# Design review: a minibinder against a DUF126 domain-containing protein

The starting design is a 75-residue minibinder that lays three helices against a DUF126 domain-containing protein from Pseudomonadota. Every structure and binding outcome described here is computed, not measured.

Target sequence: MQSPTLSLTGGRGMGAPVRGPALVSGQGFGFRYDLDSTTGVISNRDHDLYGEELAGRVLVFTKPKGGMAASWALASLRDRGIAPLAIVFREASPIFAQGALFSGLPIMHMLEGDPCALIRTGDDVALYPTEGRIDIFR

Starting binder sequence: GREEVVKKLISRMKDVLSILAREMGFPFPSDEEIERQAREFLIELSGGDESEEGFLEVLRLYEAPFLPVHKEYNQ

Folding the sequences together gives this model.
């Protein structure tokens, strides 16, 4: 069994464990503001992940933008088979977390340590939301 | 009417917010804040359609069962 290179602990979260490649930004994220919900591609030209696809990735952002649009966007993406695996924030909002709950998107936040600084795009990460832990394999 | 839809949404939001307080560590908001959020959500998520039917569409989202991965939170 391979040991992780680094682990983040002390977080809070909901949802089943998942593992996959990370997609990381030092910016916030909002399904309404940043994403083309038909294609699953970041469509906001001012976002540092402009043009990236969310499908199959563990998303890592600083904070959510906006309100409940997440539930519609996530349902649409999941129906099309292009949803992200999970989302991690420095600090989530109750409104965004509601959308994650409705759509079944695993979500974590409030980790000890900054996930946006400690996780790199392309890292193989394993999330254990109810344990508040992220394992990073490099 | 619309006010009955608002009352139903507030009740459902309280259930959801209790899950979030327990699992995510969010503070549970005041009744006044919950009502304010409920009214804002109805307008925003209905696309500005303040009719009873527009509000009912939003309420249906909150009454839908959660996906199976969260089945401990489904009723």
């Amino acid at each position: 069994m391979q040991s992780p290179t680094l682990s983040l602990t002390g977080g809070r979260g909901m949802g089943a464990p998942v593992r996959g490649p990370a997609l990381v930004s030092g910016q916030g994220f909002g399904f309404r503001y940043d994403l083309d919900s038909t294609t699953g591609v970041i469509s906001n030209r001012d976002h540092d992940l402009y043009g990236e696809e969310l499908a199959g990735r563990v998303l890592v952002f600083t904070k959510p933008k906006g309100g409940m649009a997440a539930s519609w966007a996530l349902a649409s993406l999941r129906d099309r088979g292009i949803a992200p695996l999970a989302i991690v924030f420095r600090e989530a909002s109750p409104i965004f977390a509601q959308g994650a709950l409705f759509s079944g998107l695993p979500i974590m936040h409030m980790l000890e340590g900054d996930p946006c600084a400690l996780i790199r795009t392309g890292d193989d990460v394993a999330l254990y939301p109810t344990e508040g832990r992220i394992d990073i394999f490099r | 009417g619309r006010e009955e839809v608002v009352k139903k949404l507030i009740s459902r939001m309280k259930d959801v917010l209790s899950i979030l307080a327990r699992e995510m560590g969010f503070p549970f908001p005041s009744d006044e804040e919950i009502e304010r959020q409920a009214r804002e959500f109805l307008i925003e998520l209905s696309g500005g359609d303040e009719s009873e039917e527009g509000f009912l569409e939003v309420l249906r989202l909150y009454e839908a069962p959660f996906l199976p991965v969260h089945k401990e939170y489904n009723q």

The binder's first helix runs from target Phe102 and Gln98 to the strands carrying target Met14 and His109, and the loop after it covers target Pro94. The second helix lies against target Met68 and Trp72 and forms a salt bridge to target Arg32. The third meets target Trp72, Gln98, Leu101 and Phe102.

Each design is built on and compared with the incumbent, the best design so far. Residues are the binder's unless marked as the target's.

## 1. F26I

Phe26, in the loop after the first helix, rests on target Ala92, Ser93, Pro94, Ala97 and His109. With isoleucine, predicted affinity rises, and this design becomes the incumbent. Ile26 keeps only target Pro94 and His109, so its own contacts do not explain the gain. Shifts elsewhere may contribute: Glu23 gains a backbone hydrogen bond to target Arg12, and Phe41 trades target Ile95 for Trp72.

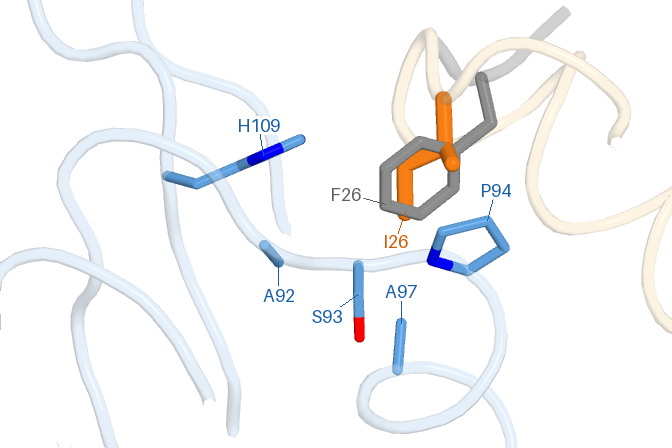
F26I beside target Ala92, Ser93, Pro94, Ala97 and His109, with the old side chain gray, the new one orange and target residues blue. These views use one predicted model apiece and draw its polar contacts as dashes; the description keeps to bonds found in a majority of the models.

## 2. E44Q

Glu44, on the second helix, forms the salt bridge with target Arg32 and touches target Ala69. The replacement is predicted to destabilize the complex and is dropped. Gln44 makes no lasting contact. Glutamine is similar in size but neutral, which suggests that the charge matters.

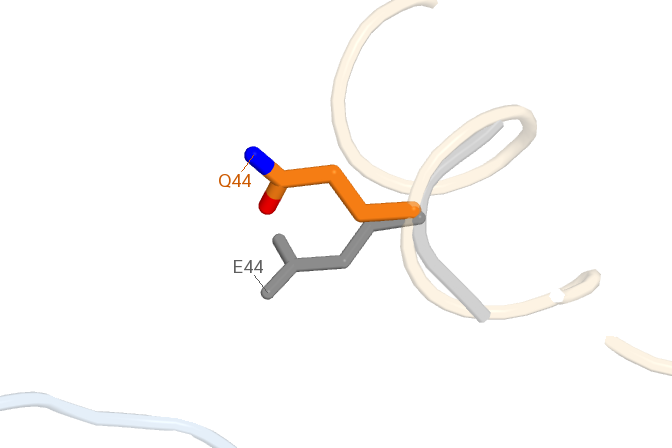
E44Q, with the old binder laid onto the new pose and no target residue near enough to draw.

## 3. F66R

Phe66, on the third helix, only grazes target Phe102. Predicted affinity falls with arginine, and the incumbent stays. Arg66 finds no steady partner, and although Leu67 reaches target Phe102, Pro65 loses it. A charged side chain probably suits this nonpolar edge poorly.

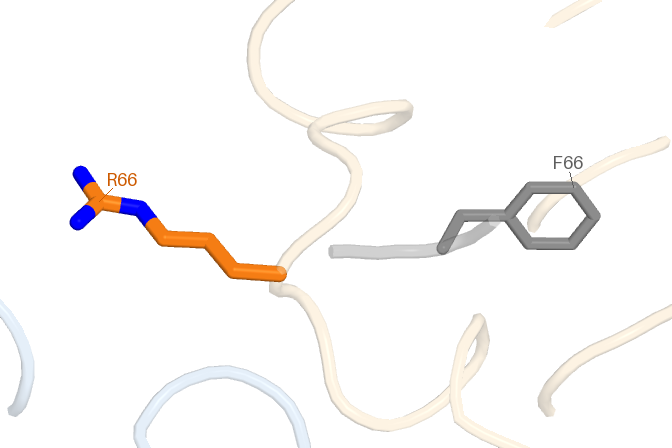
F66R, with the old binder laid onto the new pose and no target residue within drawing range.

## 4. M24H

Met24 ends the first helix, lying against target Gly13, Met14, Ala97, Ile107 and His109, with a backbone hydrogen bond to the last. The predicted effect is strongly negative, so the replacement is not kept. No reliable binding arrangement emerges. In this binder, a rigid, polar ring may be unable to cover the site that flexible methionine fills.

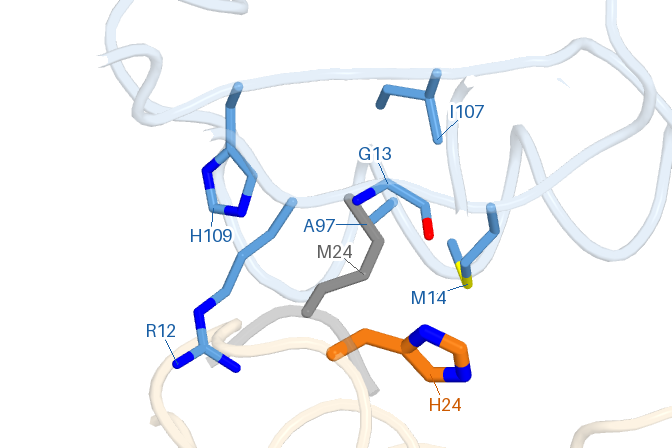
M24H with target Arg12, Gly13, Met14, Ala97, Ile107 and His109.

## 5. G25P

Gly25 begins the loop and just brushes target Arg12. Predicted affinity falls sharply, and the design is set aside. The complex cannot be modelled with confidence. Glycine permits backbone angles that proline forbids, so the replacement probably distorts the turn between Met24 and Ile26.

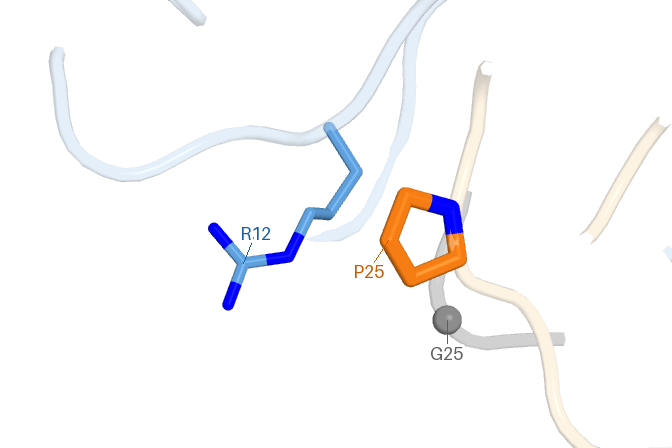
G25P next to target Arg12.

## 6. I26F + L45M + H70M

Ile26 touches target Pro94 and His109, Leu45 on the second helix touches target Trp72, and His70 on the third has no steady contact. Together the replacements are predicted to stabilize the complex, and all three carry forward. Phe26 recovers its original contacts, Met45 adds target Ala69, and Met70 stays clear of the target. Broader nonpolar packing may help, but no single replacement can be credited, and design 1 favored isoleucine at position 26.

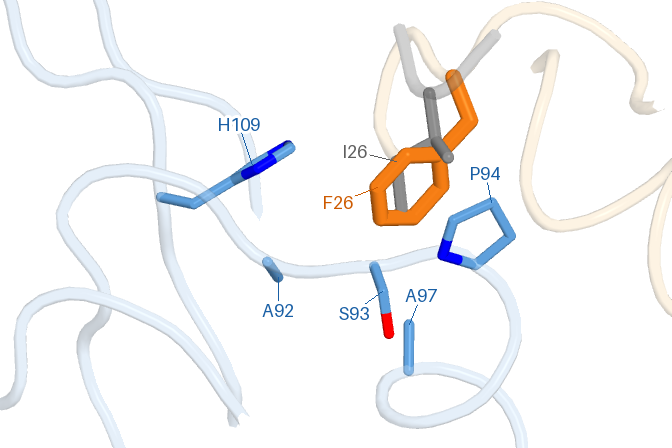
I26F against target Ala92, Ser93, Pro94, Ala97 and His109.

## 7. E23D + P65A + F66Y

Glu23 lies against target Met14 and makes a backbone hydrogen bond to target Arg12, while Pro65 and Phe66 rest on target Phe102. Predicted affinity is essentially unchanged, and the incumbent stands. Asp23 and Ala65 preserve the old contacts, while Tyr66 meets target Phe102 more lightly. A bond made through the backbone plausibly survives a shorter side chain.

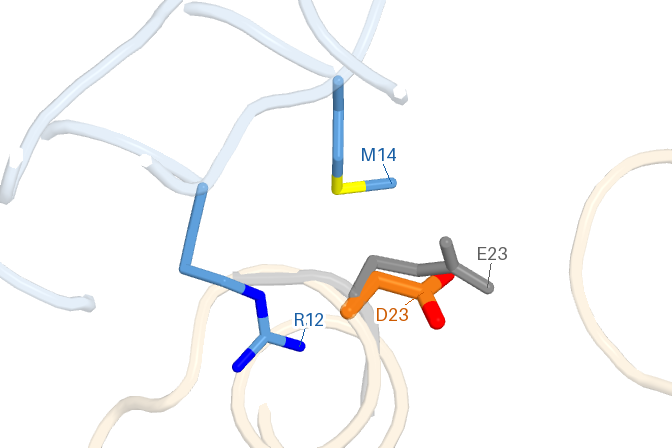
E23D beside target Arg12 and Met14.

## 8. Y62Q

Tyr62, on the third helix, sits against target Met68, Gln98 and Phe102 and hydrogen-bonds to that glutamine. Predicted affinity is far lower after the replacement, which is discarded. Gln62 retains only target Phe102. Tyrosine probably suits this site because it offers both a broad ring for packing and a hydroxyl with the reach to bond.

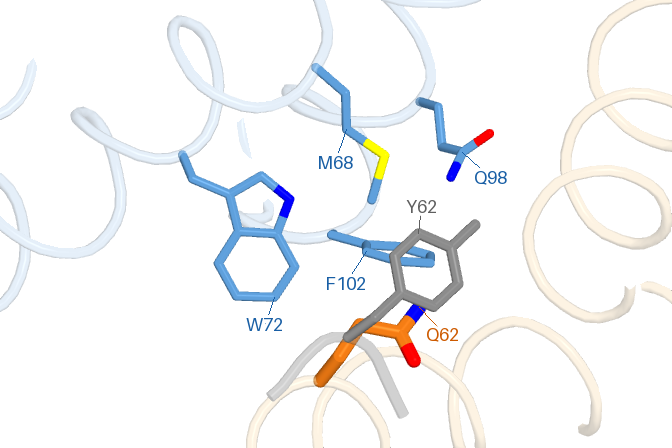
Y62Q among target Met68, Trp72, Gln98 and Phe102.

## 9. L61V

Leu61, also on the third helix, contacts target Trp72. The predicted effect of valine is neutral, so leucine stays. Val61 still reaches the same ring, suggesting that a smaller nonpolar side chain is enough.

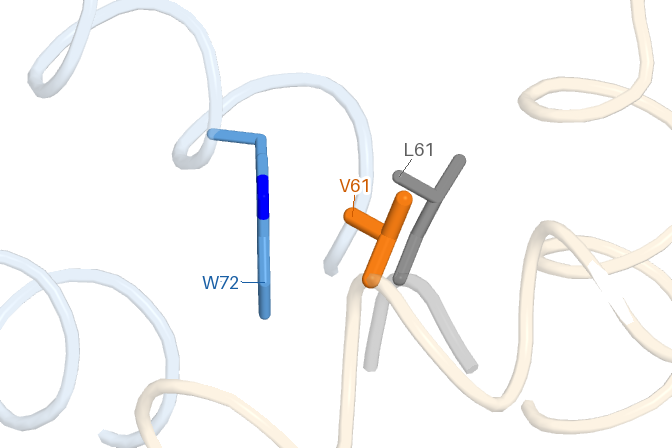
L61V beside target Trp72.

## 10. L17T + I19V + F41K

On the first helix, Leu17 skims target Pro94, and Ile19 skims target Met14 and Leu101. On the second, Phe41 covers target Met68, Ala69 and Trp72. Predicted affinity falls, and none of the three is kept. Thr17 loses contact, Val19 behaves like isoleucine, and Lys41 only grazes target Met68. The Glu44 salt bridge also disappears. Exchanging a ring for a charge on a hydrophobic patch is a likely cause, though it is not isolated.

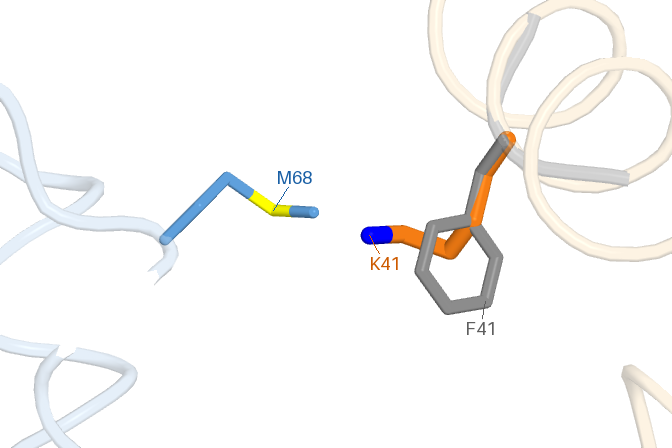
F41K near target Met68, with the old binder laid onto the new pose.

## 11. F41P

Here Phe41, with its contacts to target Met68, Ala69 and Trp72, is replaced alone. Proline is predicted to destabilize the complex, leaving the incumbent in place. Pro41 has no steady contact, Leu61 loses target Trp72, and Tyr62 loses target Met68. The ring seems to support a shared hydrophobic cluster, although proline may also disturb the helix.

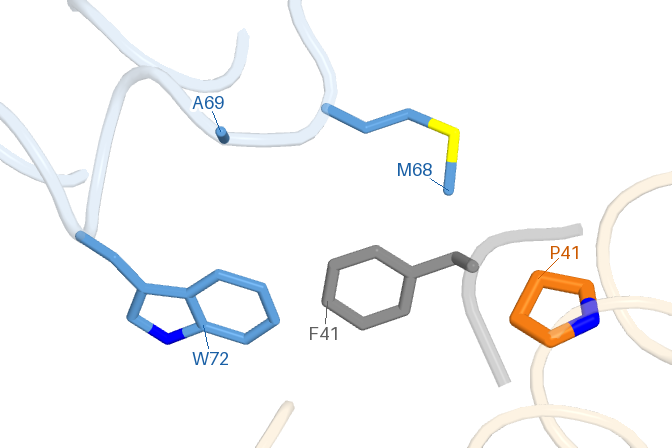
F41P with target Met68, Ala69 and Trp72.

## 12. V16S

Val16, on the first helix, meets target Gln98 and Phe102. Predicted affinity holds level, and valine is retained. Ser16 keeps both contacts, and Leu20 gains target Leu101. The position appears to accept a small side chain whether polar or not.

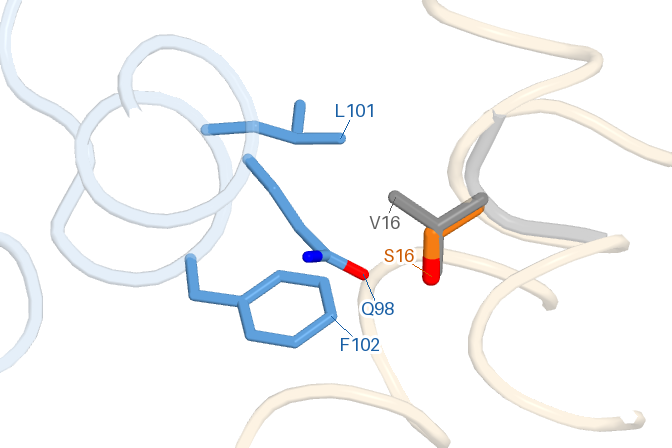
V16S near target Gln98, Leu101 and Phe102.

## 13. I19V + L61K + F66I

Ile19 lightly touches target Met14 and Leu101, Leu61 rests on target Trp72, and Phe66 on target Phe102. The combined predicted effect is negative, and the incumbent remains. Val19 only brushes target Leu101, while Lys61 and Ile66 keep their partners. Elsewhere, Glu23 loses its backbone bond, Gln37 loses target Ile95, and Val69 loses target Phe102. The added charge or the missing ring could be responsible, but their effects cannot be separated.

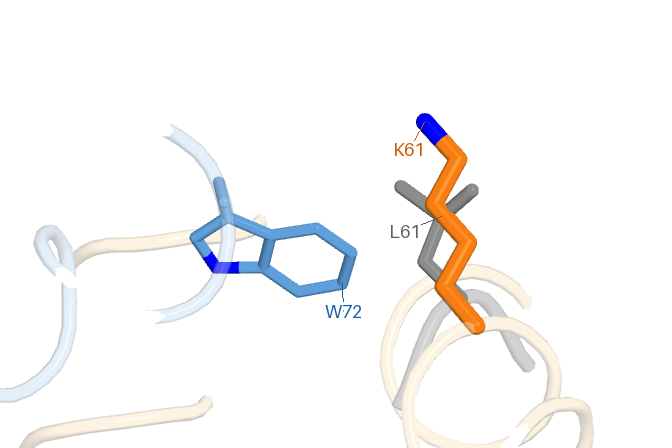
L61K beside target Trp72.

## 14. L20T

Leu20, on the first helix, lies against target Ala97 and Gln98. Threonine leaves predicted affinity about the same and is not adopted. Thr20 keeps target Ala97 and exchanges target Gln98 for Met14, so the new contact may offset the lost one.

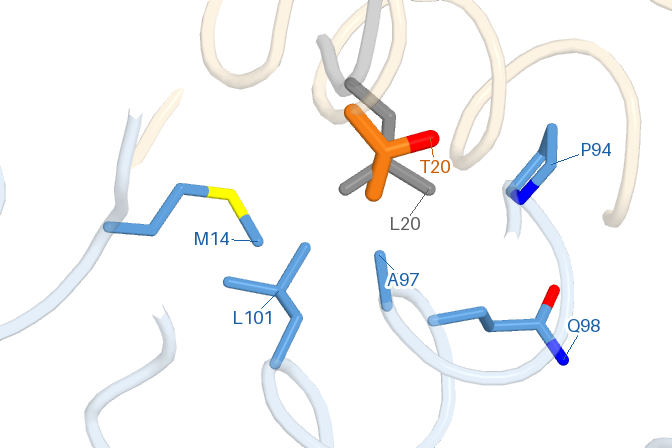
L20T among target Met14, Pro94, Ala97, Gln98 and Leu101.

## 15. M45F

Met45 contacts target Ala69 and Trp72. There is no appreciable change in predicted affinity, and methionine stays. Phe45 meets the same residues, so there seems to be room for a ring but little extra surface for it to cover.

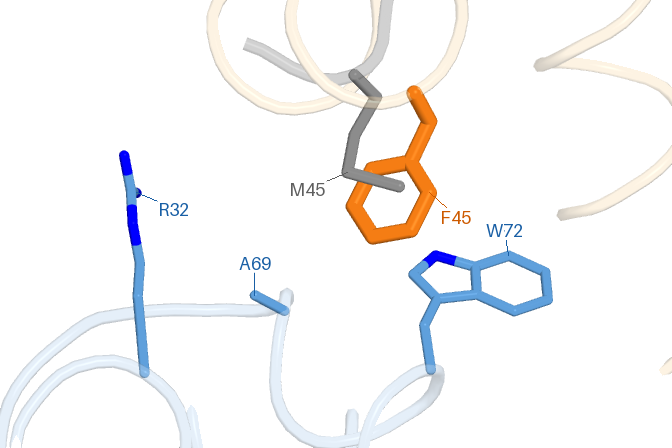
M45F near target Arg32, Ala69 and Trp72.

## 16. M24H

In the current incumbent, Met24 touches target Gly13, Met14, Ile107 and His109, with its backbone bond to the last. Predicted affinity rises with histidine, giving a new incumbent. His24 touches only target Met14, which Leu20 now reaches too, while Phe26 gains target Gly13 and lets go of target Ser93.

The same replacement was strongly unfavorable in design 4, before I26F + L45M + H70M. Phe26 may cover ground vacated by methionine that Ile26 could not, although the other two differences could also matter. The contacts do not clearly show why histidine comes out ahead.

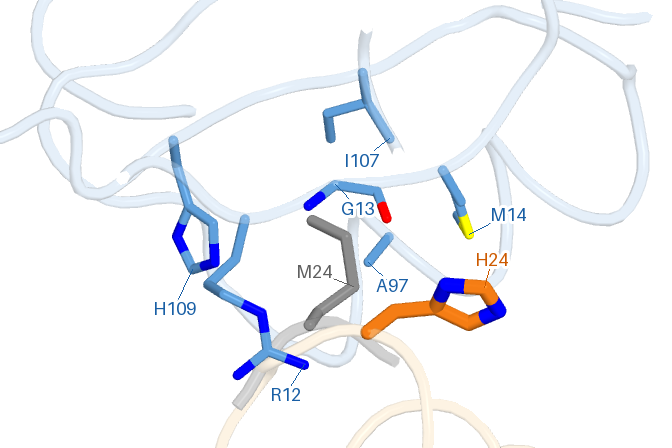
M24H beside target Arg12, Gly13, Met14, Ala97, Ile107 and His109.

## 17. E44F

Glu44 touches target Ala69 and holds its salt bridge to target Arg32. Phenylalanine is predicted to destabilize the complex severely and is rejected. The binder adopts a different pose, with Phe44 against target Arg12, Gly13, Met14, Ala92, Ala97, Ile107 and His109, much of the site once held by Met24. Losing the charge while exposing a hydrophobic ring probably favors this rearrangement, whose new contacts do not compensate.

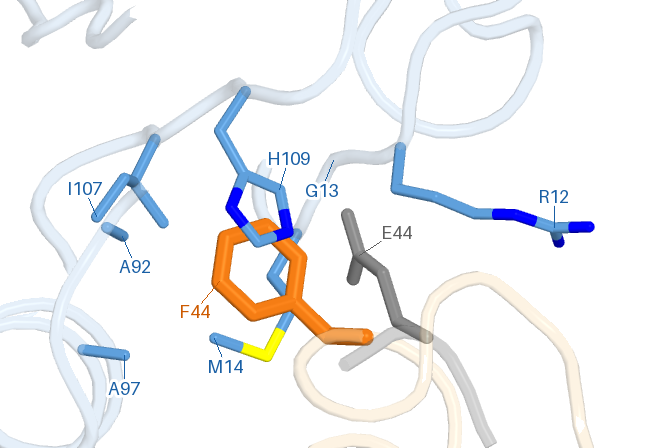
E44F with target Arg12, Gly13, Met14, Ala92, Ala97, Ile107 and His109, the old binder laid onto the new pose.

## 18. F66Y

Phe66 rests on target Phe102. Predicted affinity scarcely moves with tyrosine, and the incumbent is unchanged. Tyr66 makes lighter contact, as in design 7. This edge position apparently tolerates an added hydroxyl better than the charge of arginine.

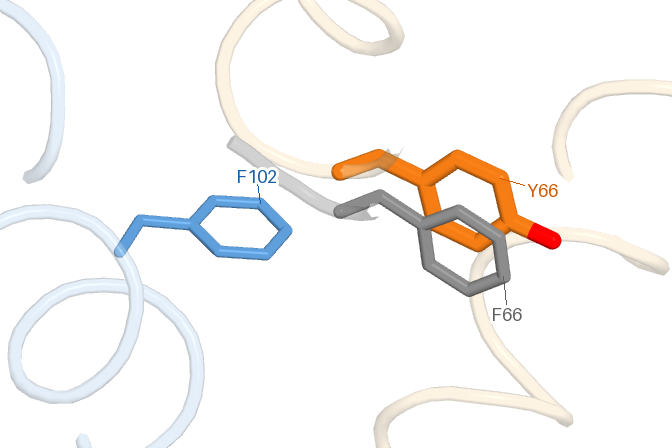
F66Y next to target Phe102.

## 19. L17Y + P29E + Y62N

Leu17 touches target Pro94 and Ile95, and Pro29 in the loop touches target Pro94. Tyr62 spans target Met68, Trp72, Gln98 and Phe102, hydrogen-bonding to the glutamine. Predicted affinity is much lower, and the set is dropped. Tyr17 adds target Gln98 and Glu29 keeps target Pro94, though Phe26 loses it. Asn62 retains only target Trp72. Given design 8, losing Tyr62 is the likeliest cause, but the other replacements may contribute.

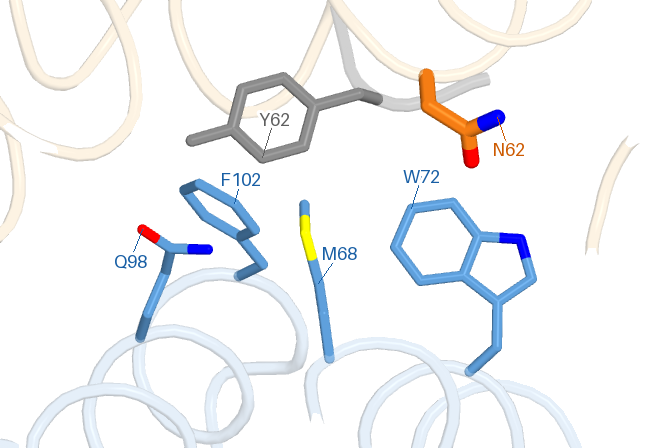
Y62N among target Met68, Trp72, Gln98 and Phe102.

## The final design and what the target favors

The best design overall is design 16, which differs from the start by M24H + L45M + H70M. Its predicted affinity is far higher than the start's, and its interface is modelled with confidence.

Final binder sequence: GREEVVKKLISRMKDVLSILAREHGFPFPSDEEIERQAREFLIEMSGGDESEEGFLEVLRLYEAPFLPVMKEYNQ

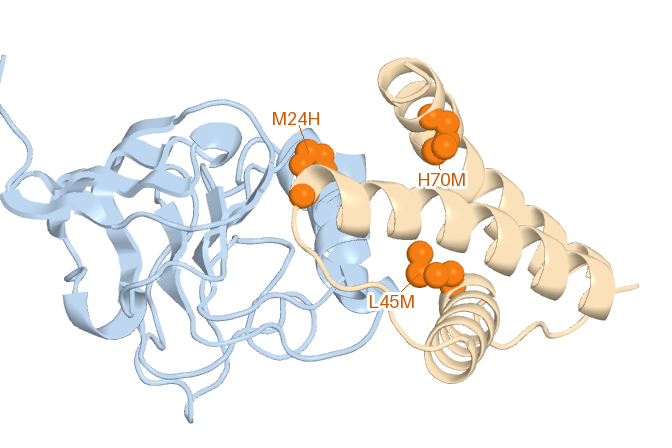
The whole final complex, with the target pale blue, the binder pale orange and side chains that differ from the start as orange spheres.

The predictions favor a largely hydrophobic interface with a few well-placed polar groups. They prefer tyrosine at binder position 62, packed among target Met68, Trp72 and Phe102 and bonded to target Gln98. They also prefer phenylalanine at 41, over target Met68, Ala69 and Trp72, and glutamate at 44, opposite target Arg32.

Near target Met14, Pro94 and His109, binder positions 24 to 26 are best considered together. The predictions favor glycine over proline at 25 and a bulky nonpolar residue at 26, and histidine at 24 is favored only in the binder carrying Phe26, Met45 and Met70.

Other binder positions allow more freedom: serine at 16, threonine at 20, phenylalanine at 45, valine at 61 and tyrosine at 66 are each predicted to be neutral. The predictions argue against proline at 25 or 41, small amides at 62, loss of the charge at 44, and arginine at 66. Lysine beside target Trp72 is also suspect, though it appears only alongside other replacements.